Student: The target is a DUF1652 domain-containing protein from Pseudomonas: MISFLELRHILETSFLPTCCICEVDVNQILTIRLISPTTHEVELTVTGIDAQSLTSSRAMARLVMEIKEEARSQASQPVKPYQRKIT

The starting binder is a nanobody: QVQLVESGGGLVQAGGSLTLSCVASGRTALISAMGWFRQAPGKEREFVAAINRYDGSTNYADSVKGRFTISRDDAKNTVYLQMNSLKPEETAVYYCAAERLRVNGERLGGYDYWGQGTQVTVSS

Structure prediction before any mutation:
């Protein structure tokens, strides 16, 4: 099993030039946030990833490919969590 | 936007075997797990089996361990449930389900997408 530091490095370099912030919680659940290098806004947040299931380069590559695909899909169909008004 | 379509249900004699298939289509990226649930008449829906899409690890209900096998074909976005040594009490509608990773604050728990179900009838 690779260390979280190695996993973080691999994942964060896989999204360049888009900034990727990778965090893991006490339950080994990984959160990936992609931040636009031009707007500095969070483009995508993916949570619920079982870090222990990322045991091979194939598994990591699949995850990266699917996150990139989701990011493209969000750009063509932006569904923002917009609160018009609480009151 | 994920559609799940089950097939392979039908009538089988007790002690027989049946293979269910479930094909996922649409926006299948980030599906982290797929699995099977079943609901017999007058009972609550119960978990049967699941498979993780990243490491292929499997999980089974105790009642089916050793008799049922879940497997996948990632190229076809398909999961299979091989059911052996079937018992009459396993007569139910079998549902395919998929869990997706959470994206941009989605608040769904458990399995987010469900098929229409396929009837399995085990005659005694």

How does it sit on the target?

Tutor: The binder's CDR3 loop, from Leu101 to Asn104, runs beside the target strand spanning Leu44 to Ile49, while binder Arg100 forms a salt bridge with target Glu70. CDR1 and CDR2 meet the target's helical surface around Arg62 and Glu66. Numbering is sequential along each chain, with no antibody scheme. All structures and outcomes here are computed rather than measured.

Student: The first trial makes the mutations R102L and N104D. What happens?

Tutor: Binder Arg102 pairs its backbone with target Thr47. Binder Asn104 rests on target Leu44 and hydrogen-bonds to the Thr45 backbone through both its backbone and side chain. The pair is predicted to impair binding. Leu102 keeps the Thr47 contacts, but Asp104 only grazes Thr45, which suggests that the trouble lies at 104.

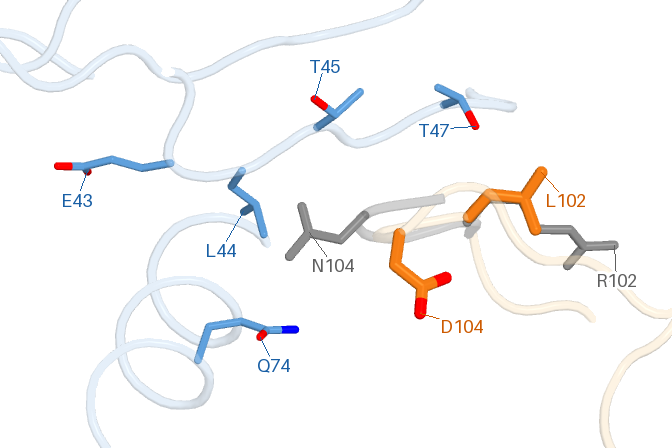
R102L and N104D by target Leu44, Thr45 and Thr47, with old side chains gray, new ones orange and target residues blue. These views use one predicted model apiece and draw its polar contacts as dashes; a bond that most other predictions lack is treated as absent in the text.

Student: What about R53Q with L101Y?

Tutor: In CDR2, Arg53 forms a salt bridge with target Glu66 but lies near the target's like-charged Arg62. Binder Leu101 nestles against target Val46 and Ile49. Predicted affinity decreases sharply, and no reliable pose emerges. Tyrosine may fit that hydrophobic patch poorly, though either mutation could be responsible.

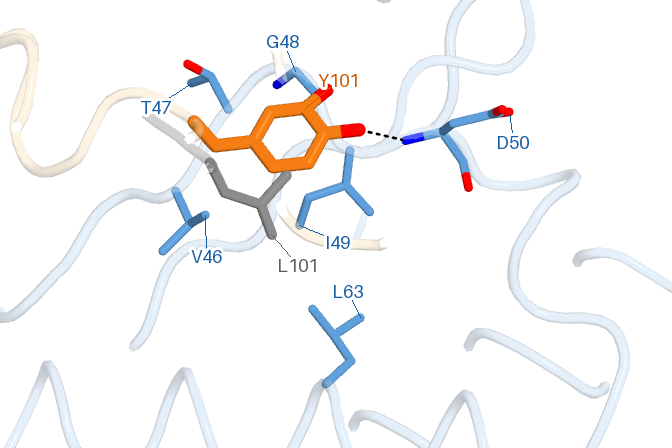
L101Y beside target Val46, Ile49 and Leu63.

Student: How do V103F and N104S fare?

Tutor: Binder Val103 touches target Leu44 and Glu70, and its neighbor Asn104 bonds to target Thr45. The predicted effect is strongly negative, with no dependable placement of the binder. Phenylalanine may crowd the site, or serine may be too short to replace asparagine.

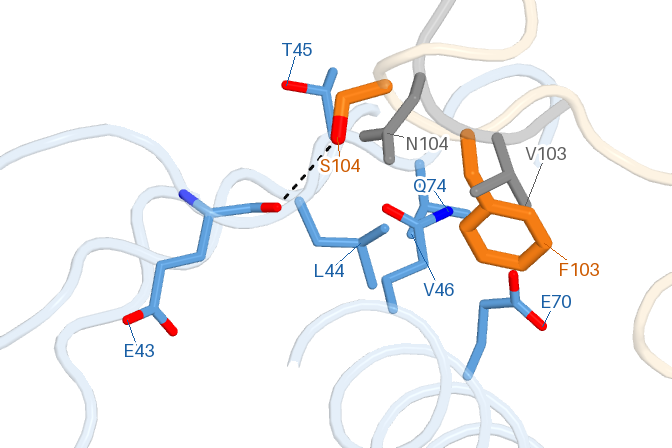
V103F and N104S near target Leu44, Thr45 and Glu70.

Student: And D55S with D112A?

Tutor: Asp55 in CDR2 touches target Ser53, while Asp112 in CDR3 has no lasting contact. This trial is predicted to improve binding and becomes the running best. Ser55 still meets Ser53, Ala112 remains without a steady partner, and binder Leu30 gains contact with target Val46. Shedding negative charge may suit a glutamate-rich site, but neither mutation can be credited alone.

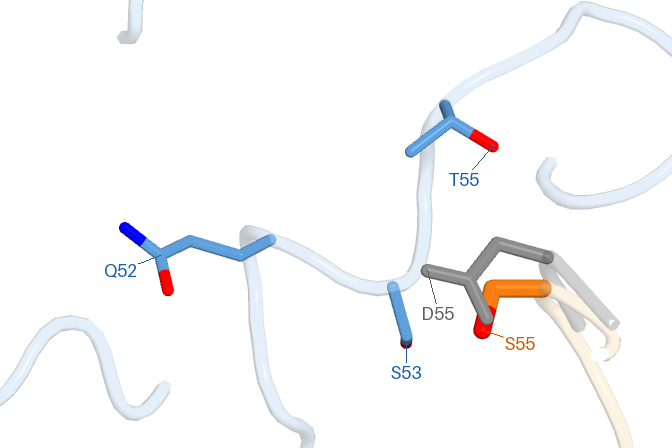
D55S next to target Ser53.

Student: What do G110D and Y111R do?

Tutor: Neither original CDR3 residue touches the target consistently. Predicted affinity stays about level, so the pair is not kept. Arg111 brushes target Gly48, Asp110 finds no regular partner, and binder Asn104 no longer rests on target Leu44. These positions seem peripheral.

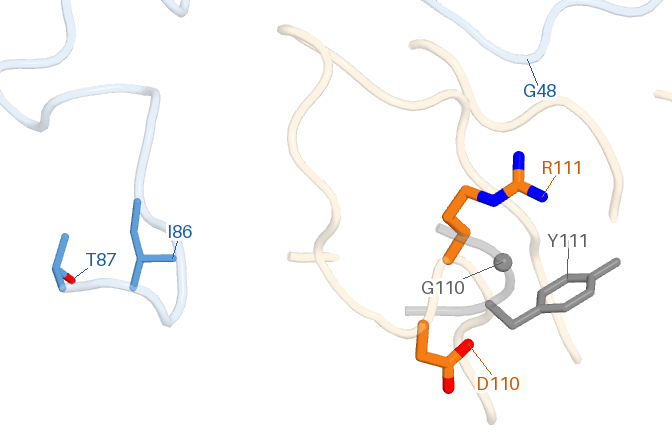
G110D and Y111R with target Gly48, Ile86 and Thr87.

Student: What comes of R100L?

Tutor: Binder Arg100 makes the salt bridge to target Glu70. Replacing it is predicted to diminish binding greatly, and the pose becomes uncertain. Leucine cannot pair with a carboxylate, so the lost charge is a likely cause.

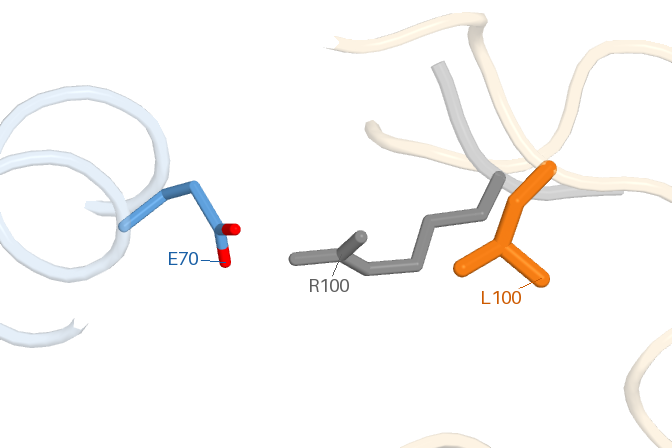
R100L opposite target Glu70.

Student: And N104L?

Tutor: Binder Asn104 lies against target Leu44 and bonds to the Thr45 backbone. The mutation is expected to hurt. Leu104 keeps the backbone pairing and touches target Thr45 and Thr47, but loses the Leu44 contact and the side-chain hydrogen bond. Binder Glu106 also comes near the like-charged target Glu70. An amide probably suits this strand edge better than a hydrocarbon does.

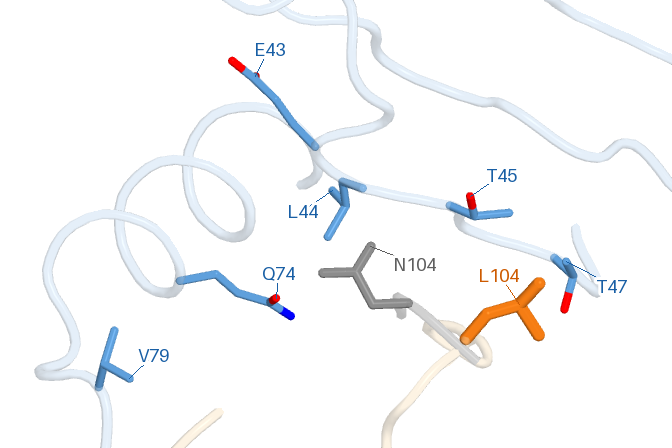
N104L along target Leu44, Thr45 and Thr47.

Student: How about A29L with R107P?

Tutor: Ala29 in CDR1 touches target Glu66, while binder Arg107 has no stable contact. Binding is predicted to be roughly unchanged, and the running best stands. Leu29 also reaches target Glu69, Pro107 stays uninvolved, and binder Leu30 loses target Val46. The gain and loss may cancel.

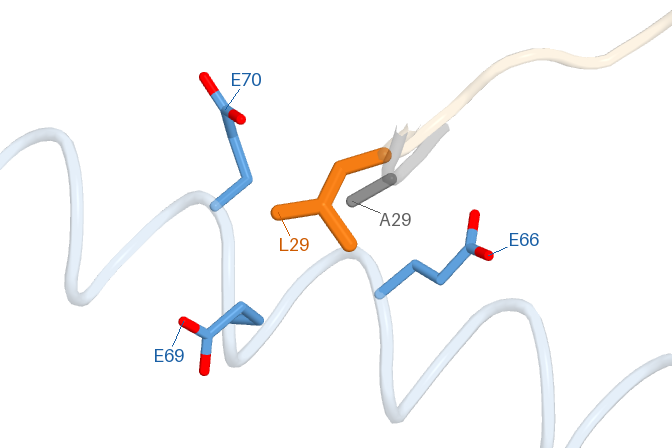
A29L by target Glu66, Glu69 and Glu70.

Student: What does R100N do?

Tutor: It replaces the binder arginine paired with target Glu70. Predicted affinity decreases steeply, leaving no trustworthy pose. Since polar asparagine fails as leucine does, the position probably needs arginine's charge and reach.

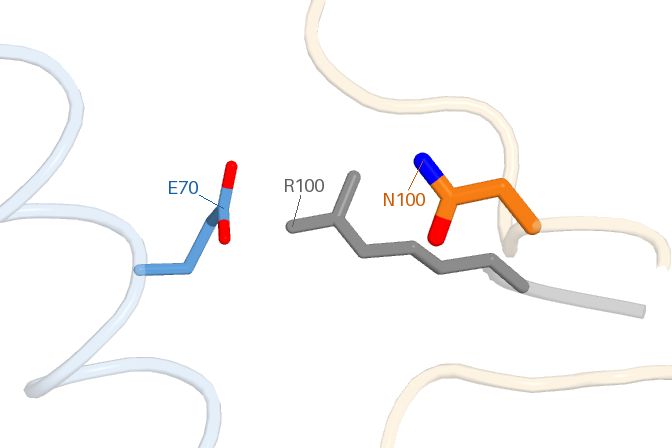
R100N opposite target Glu70.

Student: And R102Q?

Tutor: In the running best, binder Arg102 hydrogen-bonds to target Thr47 through both backbone and side chain. The predicted effect is about neutral, so arginine stays. Gln102 makes the same bonds, suggesting that charge matters little here.

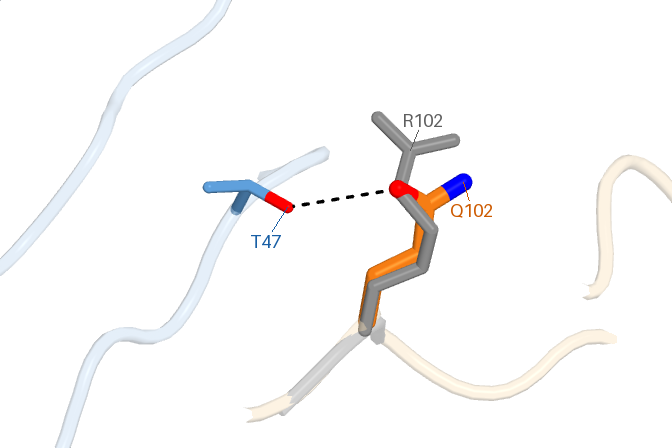
R102Q beside target Thr47.

Student: What happens with Y54F?

Tutor: Binder Tyr54 leans on target Arg62 and Leu63 and hydrogen-bonds to target Glu66. The change is predicted to diminish binding. Phe54 keeps the ring contacts but has no hydroxyl for Glu66. Binder Ala29 also loses touch with Glu66, while binder Arg53 gains a backbone hydrogen bond to Arg62. The hydroxyl appears to be worth keeping.

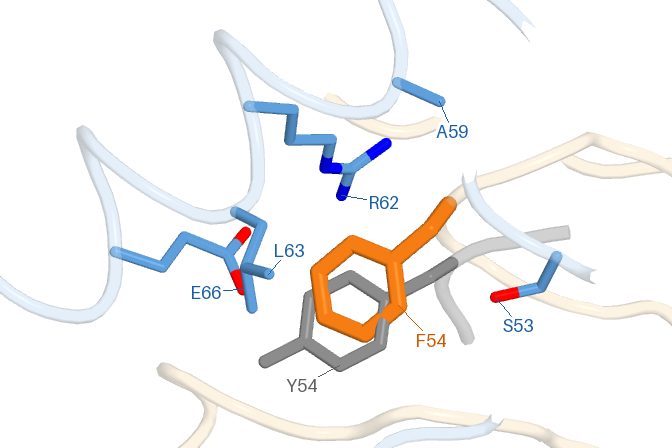
Y54F among target Arg62, Leu63 and Glu66.

Student: How does R53M turn out?

Tutor: Binder Arg53 pairs with target Glu66 while sitting close to the positive target Arg62. Methionine is predicted to boost binding, and it joins the running best. Met53 only skims Arg62, and the salt bridge is gone. Relief from charge repulsion probably outweighs that loss.

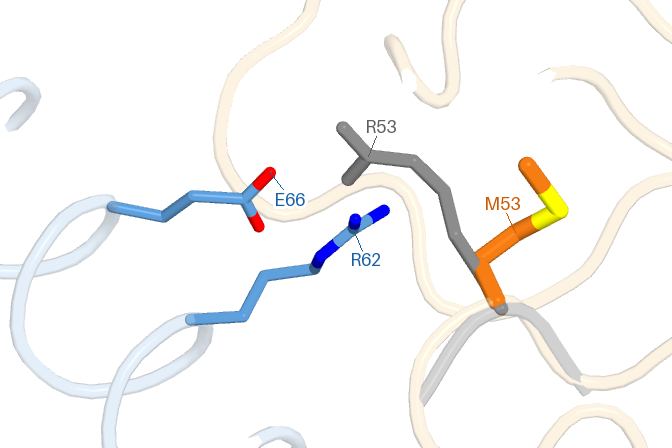
R53M near target Arg62 and Glu66.

Student: What about A29L with L108G?

Tutor: Binder Ala29 now touches target Glu66 and Glu69, and binder Leu108 has no persistent contact. Predicted affinity increases, so both mutations enter the running best. Leu29 adds target Glu70, and Gly108 has no steady partner. Binder Met53 gains a backbone hydrogen bond to target Arg62, while binder Val103 leaves Glu70. Leucine may cover the glutamates' carbon stems, but A29L is neutral in the trial with R107P, so the accompanying changes may matter too.

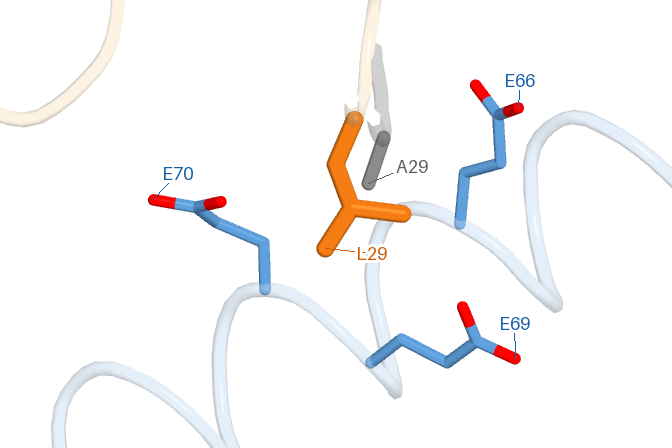
A29L against target Glu66, Glu69 and Glu70.

Student: And L101D with N104R?

Tutor: Binder Leu101 covers target Val46, Gly48 and Ile49, and binder Asn104 holds target Leu44 and Thr45. This pair is expected to hurt badly, and no convincing pose results. Burying aspartate against hydrophobic residues is probably costly, and arginine may not reproduce asparagine's bonding.

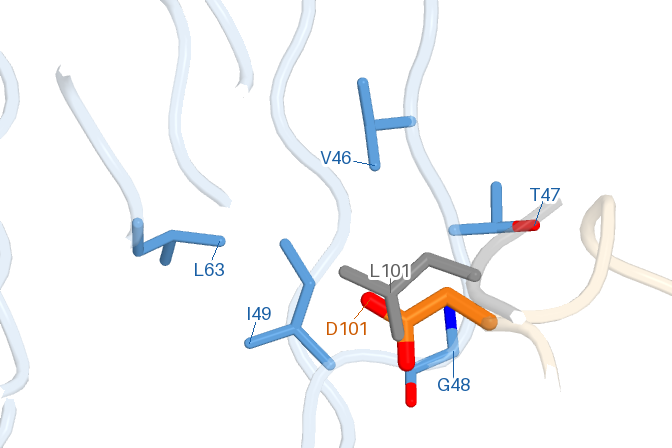
L101D laid onto the earlier design's pose, by target Val46, Gly48 and Ile49.

Student: What do Y54I and S55F do?

Tutor: Binder Tyr54 engages target Arg62, Leu63 and Glu66, while binder Ser55 touches target Ser53. Together the mutations are predicted to impair binding severely, and the binder cannot be placed with confidence. Isoleucine lacks both ring and hydroxyl, and phenylalanine may be too bulky at 55. The trial cannot separate the two.

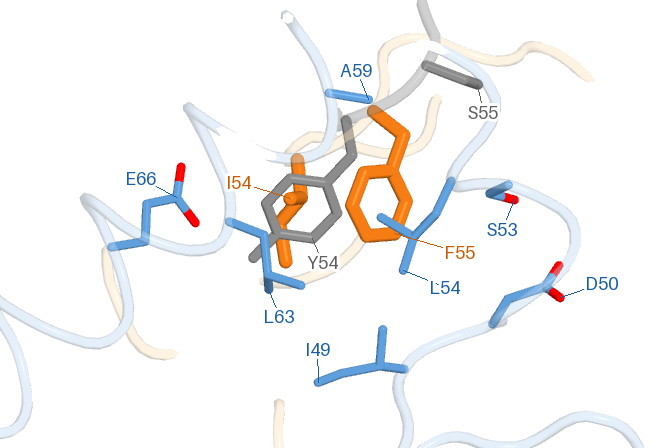
Y54I and S55F near target Ser53, Leu63 and Glu66.

Student: How about L29F with V103Y?

Tutor: Binder Leu29 lies across target Glu66, Glu69 and Glu70, and binder Val103 meets target Leu44. The predicted effect is heavily negative, with no credible pose. Both trials with an aromatic at 103 fare poorly, hinting at limited room, though each includes another mutation.

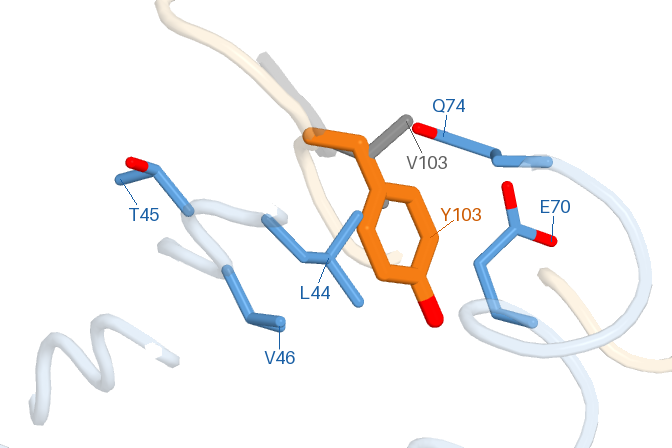
V103Y beside target Leu44, Val46 and Glu70.

Student: And S55G with L101T?

Tutor: Binder Ser55 touches target Ser53, and binder Leu101 sits on target Val46, Gly48 and Ile49. Predicted affinity decreases greatly. Gly55 forms a backbone hydrogen bond with Ser53, Thr101 keeps Val46 and Ile49 but loses Gly48, and binder Arg102 gains a hydrogen bond to target Thr47. These contacts hardly explain so large a drop. Threonine may bury less hydrophobic surface, or glycine may loosen CDR2.

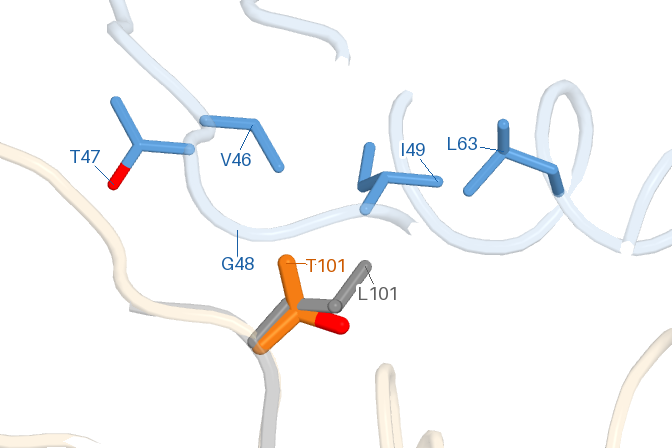
L101T by target Val46, Gly48 and Ile49.

Student: Which design is best overall?

Tutor: The one carrying A29L, R53M, D55S, L108G and D112A. It is predicted to bind far better than the starting design, with moderate confidence in the modelled interface. Its sequence is: QVQLVESGGGLVQAGGSLTLSCVASGRTLLISAMGWFRQAPGKEREFVAAINMYSGSTNYADSVKGRFTISRDDAKNTVYLQMNSLKPEETAVYYCAAERLRVNGERGGGYAYWGQGTQVTVSS

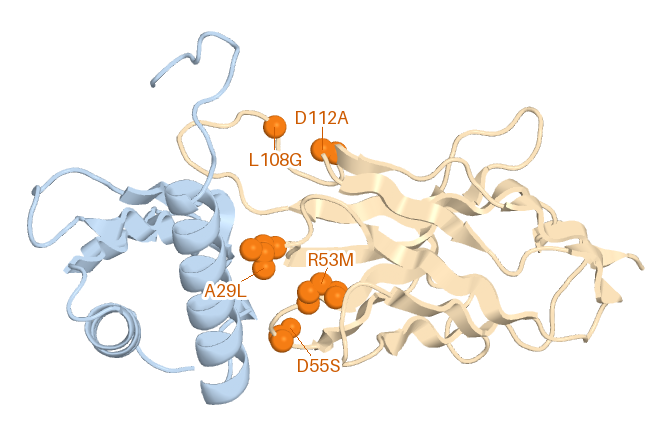
The final complex, with the target pale blue, the binder pale orange and the side chains that differ from the start as orange spheres.

Student: So what does this target want from a binder?

Tutor: The predictions favor a CDR3 that pairs its backbone with the target strand at Thr45 and Thr47. In that loop, they favor a long, positive Arg100 for target Glu70, a hydrophobic Leu101 for target Val46 and Ile49, a compact Val103 for target Leu44, and the Asn104 amide for the Thr45 backbone. Binder position 102 accepts glutamine as well as arginine.

On the helical surface, they favor binder Tyr54 with its hydroxyl on target Glu66, and an uncharged Met53 beside target Arg62. Binder Leu29 and Leu30 lie over the helix, and the small Ser55 meets target Ser53, though no trial isolates these three.

The predictions argue against removing the charge at binder position 100, the hydroxyl at 54 or the amide at 104, and against a positive charge at 53. Polar or aromatic residues at 101 and aromatics at 103 also look unfavorable, though that evidence comes only from paired mutations.